Mutational analysis of a nanobody designed against a phosphomevalonate dehydratase small subunit-like protein

The target was a bacterial protein containing a phosphomevalonate dehydratase small subunit-like domain, and the sequence used may represent only one domain of it. The site was a helical surface, approached by a 115-residue nanobody. All structures and effects on binding reported here came from computation, and none from experiment.

Target sequence: MVTRLDVRCVVSGKCSGQVIATTQSISFWGVVDPHTGTICDPRHELFGQSVSGKVLVFPEGKGSSTGSLIMLELVRRGKAPAAIVNVVTEPILATGPIVCKHFYKQEIPVVTIDRDGFAALQTGQTVTVDSDKGWITIEK

Starting nanobody: QLQLVESGGGLVQAGGSMRLSCAASRNSGIVLYGWHRQAPGKQRELVAKILLGQPDYADSVKGRFTISRDNTKNTVYLQMNSLKVEDTAVYYCAAFSLAEGKLYWGQGTQVTVSS

Backbone model:
């Protein structure tokens, strides 16, 4: 059975990948190791896990200009997430994906989802994110 | 707000050379400059970028174009040699400012290469 969730486009793109989801905030600066794509904050519930190629689902994150540099380095190393899904997407969080799109031809769609859709996304699911069509489809 | 002003565009014969300049209105911790171009009916494409002093080029311009920066003037340059008709486009300067956390674009300068 395929479940469809409505989303709002923040950064355009389409991808498929496995979900890695958390109810904890993520800021790329200080939480994600740019060399490995691994959550390196030992207090984060995803500590030691990789974001590389994943559909990264978290409620919100405080974006920063240095977080955008982390995203650039992740793309350079082939360790970037496939997509970002938030309940609240701060504009500065989208800067890294936008810069990567224009300077590295790497599409990292960023979408906003409501609380019900956020709760429906669970670690291990395979999903397709289509930000232009405005949905995420959950596959088995 | 950071402003980027391109200059140096114009008409040039095929095989000729041209130098584009892009002046940033202030030093705001720019870590990445890029030159993009958009030909009629095509999407904007990256031509050259320089990240913390490390240049990189699109395959179509390698060996003909050189990107460089002058930090004392907050300016990035694109030296274009051996120009081809296919290089005809509007050229845009782009800059990612670390201090402001934002990607900025210039208004573009036309480069026309005649045969």
């Amino acid at each position: 059975m395929v479940t469809r969730l409505d989303v709002r486009c923040v950064v355009s793109g389409k991808c498929s990948g496995q979900v890695i989801a958390t109810t904890q905030s993520i800021s790329f600066w200080g939480v994600v190791d740019p060399h490995t794509g691994t959550i390196c904050d030992p207090r984060h519930e995803l500590f030691g896990q990789s974001v590389s190629g994943k559909v990264l689902v978290f409620p919100e994150g405080k974006g920063s200009s240095t977080g955008s540099l982390i995203m650039l380095e992740l793309v350079r190393r082939g360790k970037a997430p496939a997509a970002i899904v938030n309940v609240v997407t701060e504009p500065i969080l989208a800067t890294g994906p936008i810069v990567c799109k224009h300077f590295y031809k790497q599409e990292i769609p960023v979408v906003t989802i409501d609380r019900d859709g956020f709760a429906a996304l669970q670690t291990g699911q395979t999903v397709t994110v289509d930000s232009d069509k405005g949905w995420i489809t959950i596959e088995k | 707000q950071l402003q980027l002003v391109e200059s140096g565009g114009g008409l040039v014969q095929a095989g000729g050379s041209m130098r584009l300049s892009c002046a940033a209105s202030r030093n705001s911790g720019i870590v990445l400059y890029g030159w993009h171009r958009q030909a009629p009916g095509k999407q904007r494409e990256l031509v050259a970028k320089i990240l913390l002093g490390q240049p990189d080029y699109a395959d179509s311009v390698k060996g003909r174009f050189t990107i460089s920066r002058d930090n004392t003037k907050n300016t990035v340059y694109l030296q274009m040699n051996s120009l081809k008709v296919e290089d005809t486009a509007v050229y845009y300067c782009a800059a990612f400012s670390l201090a402001e956390g934002k990607l900025y674009w210039g208004q573009g300068t036309q480069v026309t290469v005649s045969s």

Residues were numbered sequentially along each chain, not by an antibody scheme. In the starting model, which served as the first lead, target Phe103 was surrounded by binder Leu32, His36, Leu46, Lys49, Ala94 and Leu103. The binder's CDR3 loop also lay across target Ser65, Leu69, Leu72, Thr95 and Val99. All mutations were made in the binder.

The first variant carried L32F/L98Q. Leu32 in CDR1 had rested on target Phe103, while Leu98 in CDR3 had touched target Ser65, Thr66 and Leu69, with a hydrogen bond from its backbone to Ser65. Introducing the pair gave a large decline in predicted binding. No reliable complex was obtained, so neither crowding by the new ring nor loss of a nonpolar side chain could be singled out.

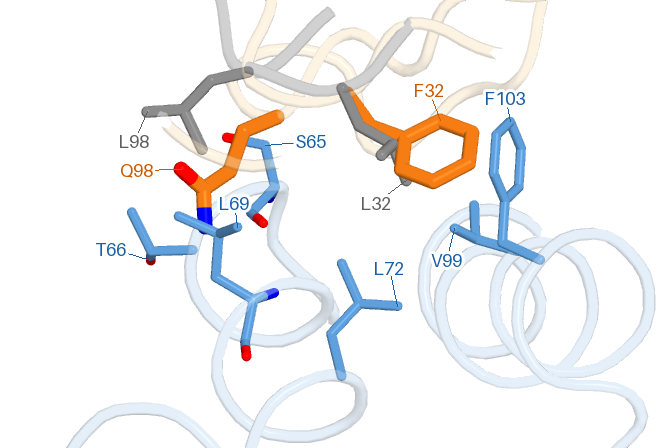
L32F/L98Q overlaid on the starting pose, with old side chains gray, new ones orange and target residues, including Ser65, Leu69 and Phe103, blue. Here and below, any dashes link polar atoms that lie close in one sampled model; some don't hold up in repeat predictions, and the text doesn't count them.

L103H replaced a CDR3 leucine that had packed against target Val99, His102 and Phe103. Modelled binding suffered severely, and the nanobody could not be placed with confidence. A polar, flat imidazole was probably a poor substitute for an aliphatic group on this largely hydrophobic patch.

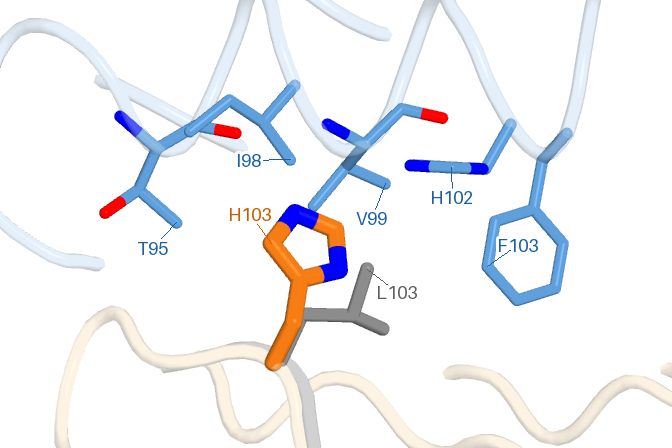
L103H overlaid on the starting pose, beside target Val99, His102 and Phe103.

V31Y/F96W/L98I/K102R altered CDR1 and CDR3 together. Besides Leu98, it replaced Phe96, which sat among target Ser68, Leu72, Thr95 and Val99, and Val31 and Lys102, which only grazed target Leu69 and Thr95, respectively. The predicted outcome was a steep decline. The larger indole may have overfilled the space at position 96, but there was no dependable structure to check and the other mutations could have contributed.

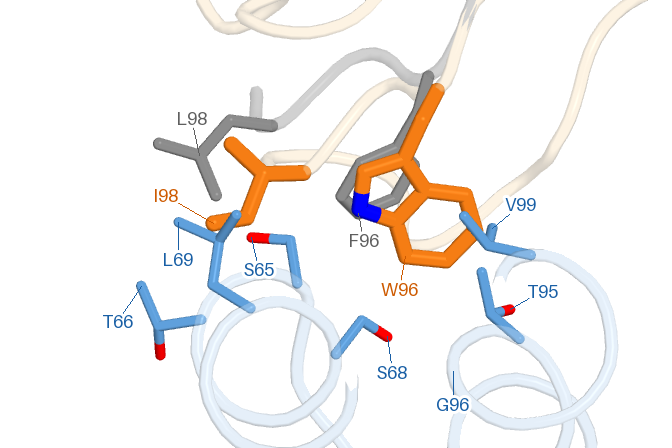
F96W and L98I overlaid on the starting pose, with target Ser65, Ser68, Leu69, Thr95 and Val99.

F96L changed only the ring lying against target Leu72 and Val99 and their neighbours. Computed affinity worsened sharply, and no well-defined binding mode remained. Leucine is also nonpolar, so the size or flat shape of phenylalanine appeared to matter beyond its hydrophobicity.

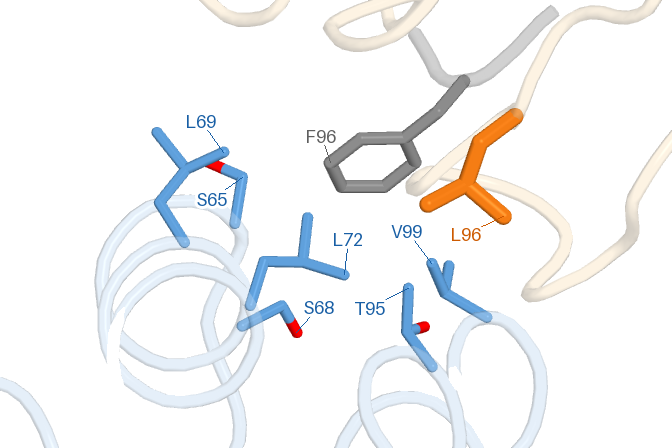
F96L among target Ser68, Leu72, Thr95 and Val99.

A94Y enlarged a CDR3 alanine whose methyl group had met target Phe103. The consequence was much weaker predicted binding, with the nanobody's position left uncertain. Alanine probably left room for the target's ring, which a tyrosine would have obstructed.

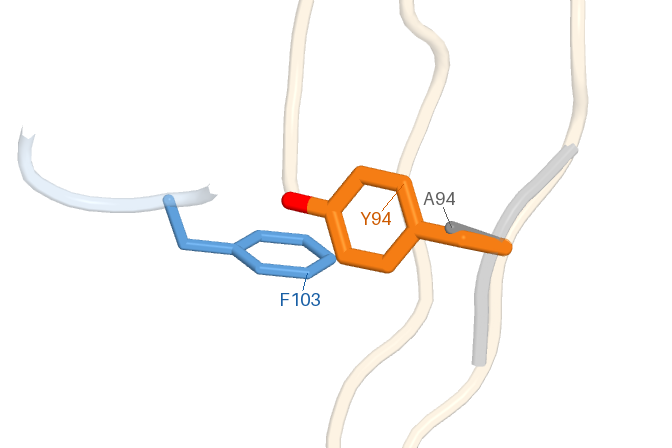
A94Y overlaid on the starting pose, next to target Phe103.

F96H put a different aromatic ring in place of the one contacting target Ser68, Leu72, Thr95 and Val99. Following this mutation, the modelled complex showed greatly impaired binding and no trustworthy arrangement. Histidine is smaller and more polar than phenylalanine. Taken with F96L, this suggested that the position needed a ring that was both sizeable and nonpolar.

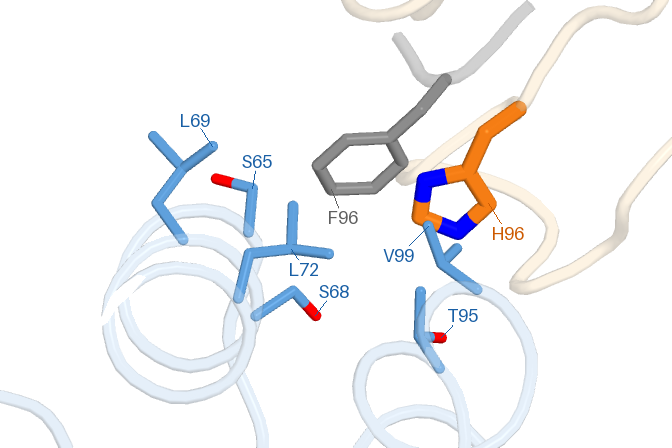
F96H with target Ser68, Leu72, Thr95 and Val99.

L51I/F96L/L98P/G101I again replaced Phe96 and Leu98. It also changed Leu51 in CDR2, which had brushed target Tyr104, and Gly101 in CDR3, whose backbone hydrogen-bonded to target Thr95. Introducing the set produced a large drop in expected binding and no credible complex. F96L had been damaging alone and could account for this, although proline may also have distorted the loop.

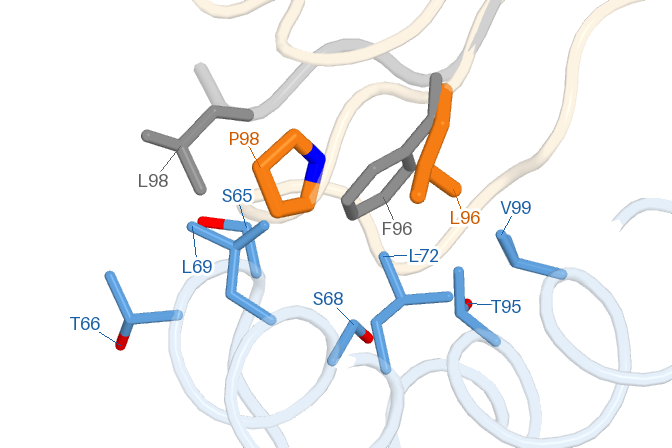
F96L and L98P overlaid on the starting pose, near target Ser65, Leu69, Leu72 and Val99.

F96Y/L98F added a hydroxyl to the ring facing target Leu72 and Val99, and made the residue over target Ser65 and Leu69 aromatic. Predicted binding suffered, though less drastically than in the preceding variants. The pose was again uncertain. Retaining a six-membered ring at position 96 may have limited the damage, but the two effects were not separated.

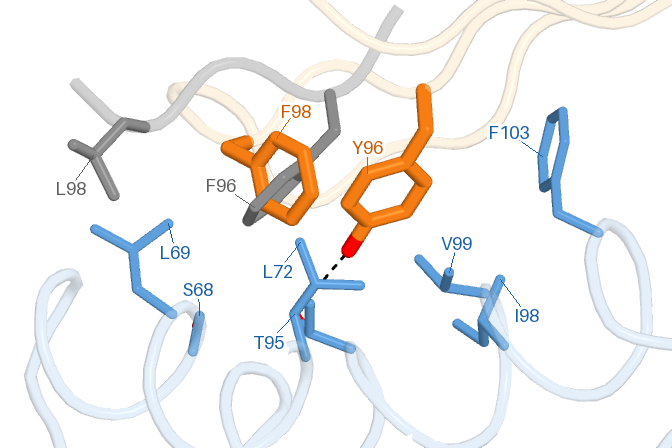
F96Y/L98F with target Ser68, Leu69, Leu72, Thr95 and Val99.

L52R/Q54H/A99R/G101Q involved Leu52 and Gln54 in CDR2 and Ala99 in CDR3, none of which had a persistent target contact, along with Gly101, which met target Thr95 through its backbone. The computed outcome was an improvement in binding, and this variant became the current lead. Gln101 packed against target Ser65, Ile92 and Thr95 and hydrogen-bonded to target Ser68, Thr95 and the backbone of Ser65. Arg52 reached target Leu69, His54 lay against target Arg76, and the unchanged Leu51 gained contact with target Leu72, Glu73 and Arg76. Arg99 found no steady partner, and the hydrogen bond from the Leu98 backbone to target Ser65 was lost. The gain plausibly came from an amide suited to the target's hydroxyl groups and from broader CDR2 contact, though no single mutation could be credited.

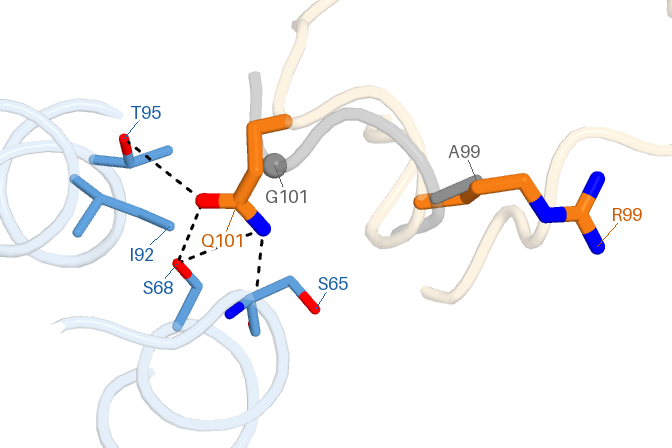
G101Q and A99R, shown with target Ser65, Ser68, Ile92 and Thr95.

R52Q/F96Y/L98I/L103F was built on this lead. Alongside the Phe96 ring, it changed Arg52 on target Leu69, Leu98 on target Ser65, Ser68 and Leu69, and Leu103 on target His102 and Phe103. Predicted affinity worsened greatly. With several interface residues altered together and no reliable pose, the cause could not be located.

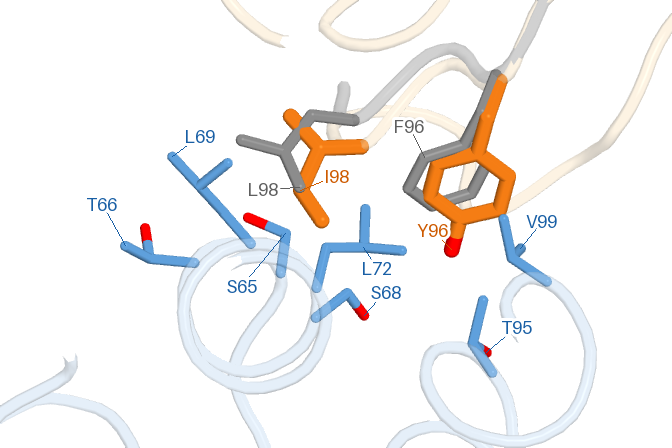
F96Y and L98I overlaid on the lead's pose, beside target Ser65, Leu69, Leu72 and Val99.

L32F/R52E/H54Y/L98I replaced Leu32, now touching target Leu72 and Phe103, His54 against target Arg76, and Arg52 and Leu98, both on target Leu69. The consequence was far poorer modelled binding, without a settled orientation. Glutamate at position 52 may have been repelled by target Glu73. L32F and L98I had each appeared in other unfavorable combinations, but neither was tested alone.

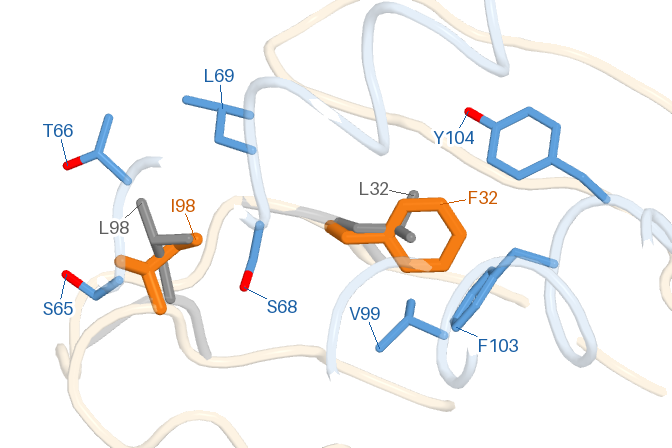
L32F and L98I overlaid on the lead's pose, with target Ser65, Leu69, Phe103 and Tyr104.

L103I exchanged the leucine on target His102 and Phe103 for its isomer. Following the mutation, the complex showed improved predicted binding, and the variant became the current lead. Ile103 kept those contacts and recovered the one with target Val99 seen at the start, while Gln101 lost its hydrogen bond to the target Ser65 backbone. Branching closer to the main chain probably fitted the hydrophobic patch more closely.

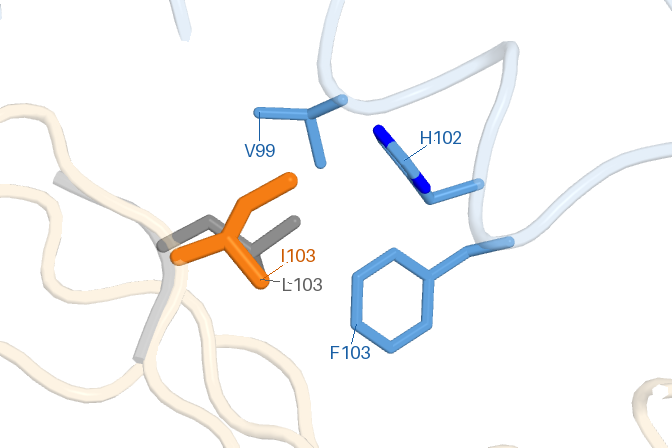
L103I against target Val99, His102 and Phe103.

L98Y replaced the leucine lying on target Ser65, Ser68 and Leu69. Introducing it gave a decline in computed binding relative to the current lead. Tyr98 still touched target Ser65 and Leu69 but no longer Ser68, suggesting that the rigid ring followed the helix surface less well than leucine.

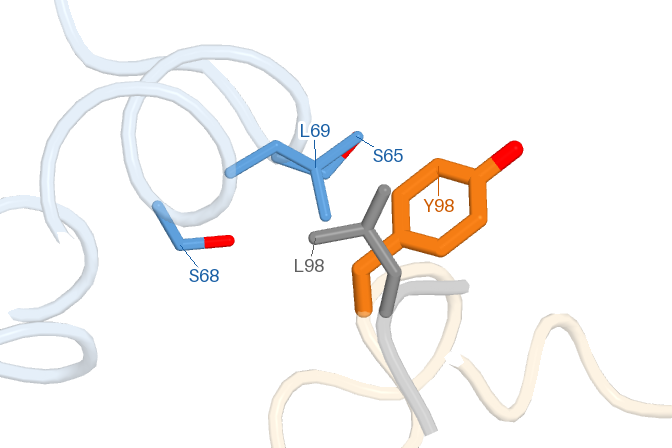
L98Y alongside target Ser65, Ser68 and Leu69.

Y33W/G53E changed Tyr33 in CDR1, in marginal contact with target Phe103, and Gly53 in CDR2, which had no lasting contact. Predicted binding improved, and both mutations were carried forward. Trp33 remained marginal and Glu53 did not engage the target, so the contacts did not explain the gain. An indirect effect on loop shape was possible.

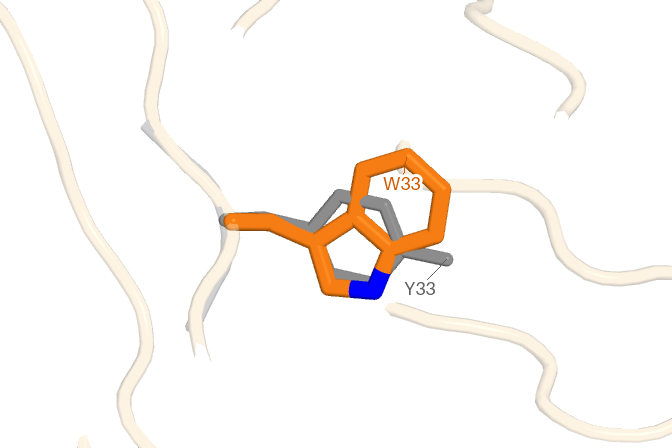
Y33W, with no target residue near enough to be drawn.

Q101Y/I103S replaced the glutamine hydrogen-bonded to target Ser68 and Thr95 and the isoleucine on target Val99, His102 and Phe103. The outcome was a large predicted decline, and the complex could not be modelled confidently. Serine probably removed needed hydrophobic packing, in keeping with L103H, while tyrosine may have been unable to reproduce the amide's hydrogen bonds. Their separate contributions were unknown.

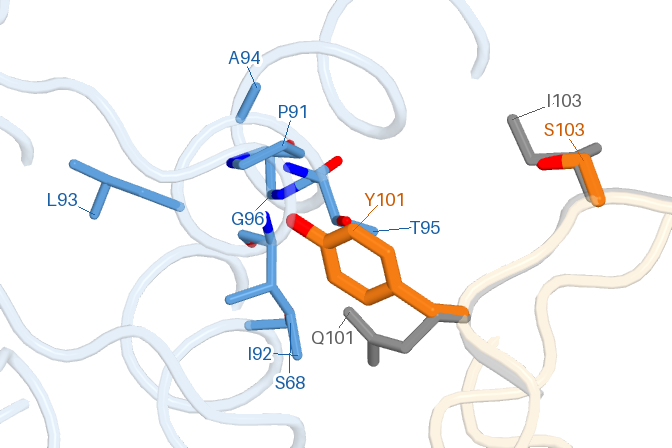
Q101Y/I103S overlaid on the lead's pose, near target Ser68, Ile92 and Thr95.

The best design overall carried Y33W/L52R/G53E/Q54H/A99R/G101Q/L103I. It was predicted to bind far better than the starting nanobody, and its interface was modelled with confidence. In that model, binder Arg52 also formed a salt bridge with target Glu73, and binder His54 hydrogen-bonded to target Arg76.

Final nanobody: QLQLVESGGGLVQAGGSMRLSCAASRNSGIVLWGWHRQAPGKQRELVAKILREHPDYADSVKGRFTISRDNTKNTVYLQMNSLKVEDTAVYYCAAFSLREQKIYWGQGTQVTVSS

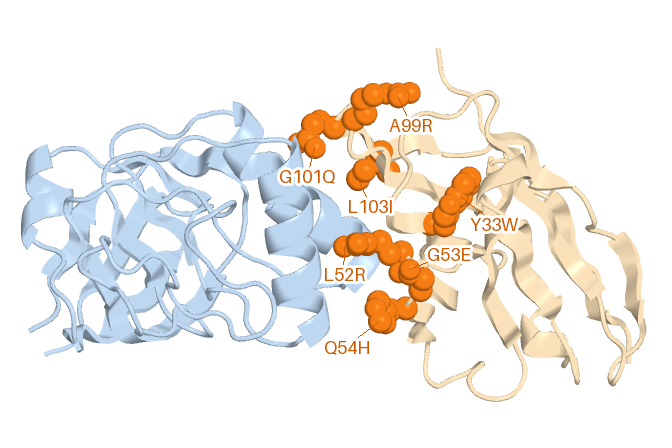
The whole final complex, with the target pale blue, the binder pale orange and side chains differing from the start as orange spheres.

The predictions favored a binder with a closely fitted hydrophobic centre. Target Phe103 was enclosed by binder Leu32, Leu46, Lys49, a small Ala94 and an aliphatic residue at position 103, preferably isoleucine, while binder His36 and Lys49 hydrogen-bonded to the target backbone. Phenylalanine was preferred at binder position 96, against target Leu72 and Val99, and leucine at position 98, against target Leu69. Around this centre, the favored combination had glutamine at binder position 101 for target Ser68 and Thr95, with Leu51, Arg52 and His54 along the target helix bearing Glu73 and Arg76. The predictions disfavored tyrosine at binder positions 94 and 98, smaller or more polar side chains at 96, and polar ones at 103. They rewarded keeping the centre nearly intact while building new contacts from positions that had contributed little.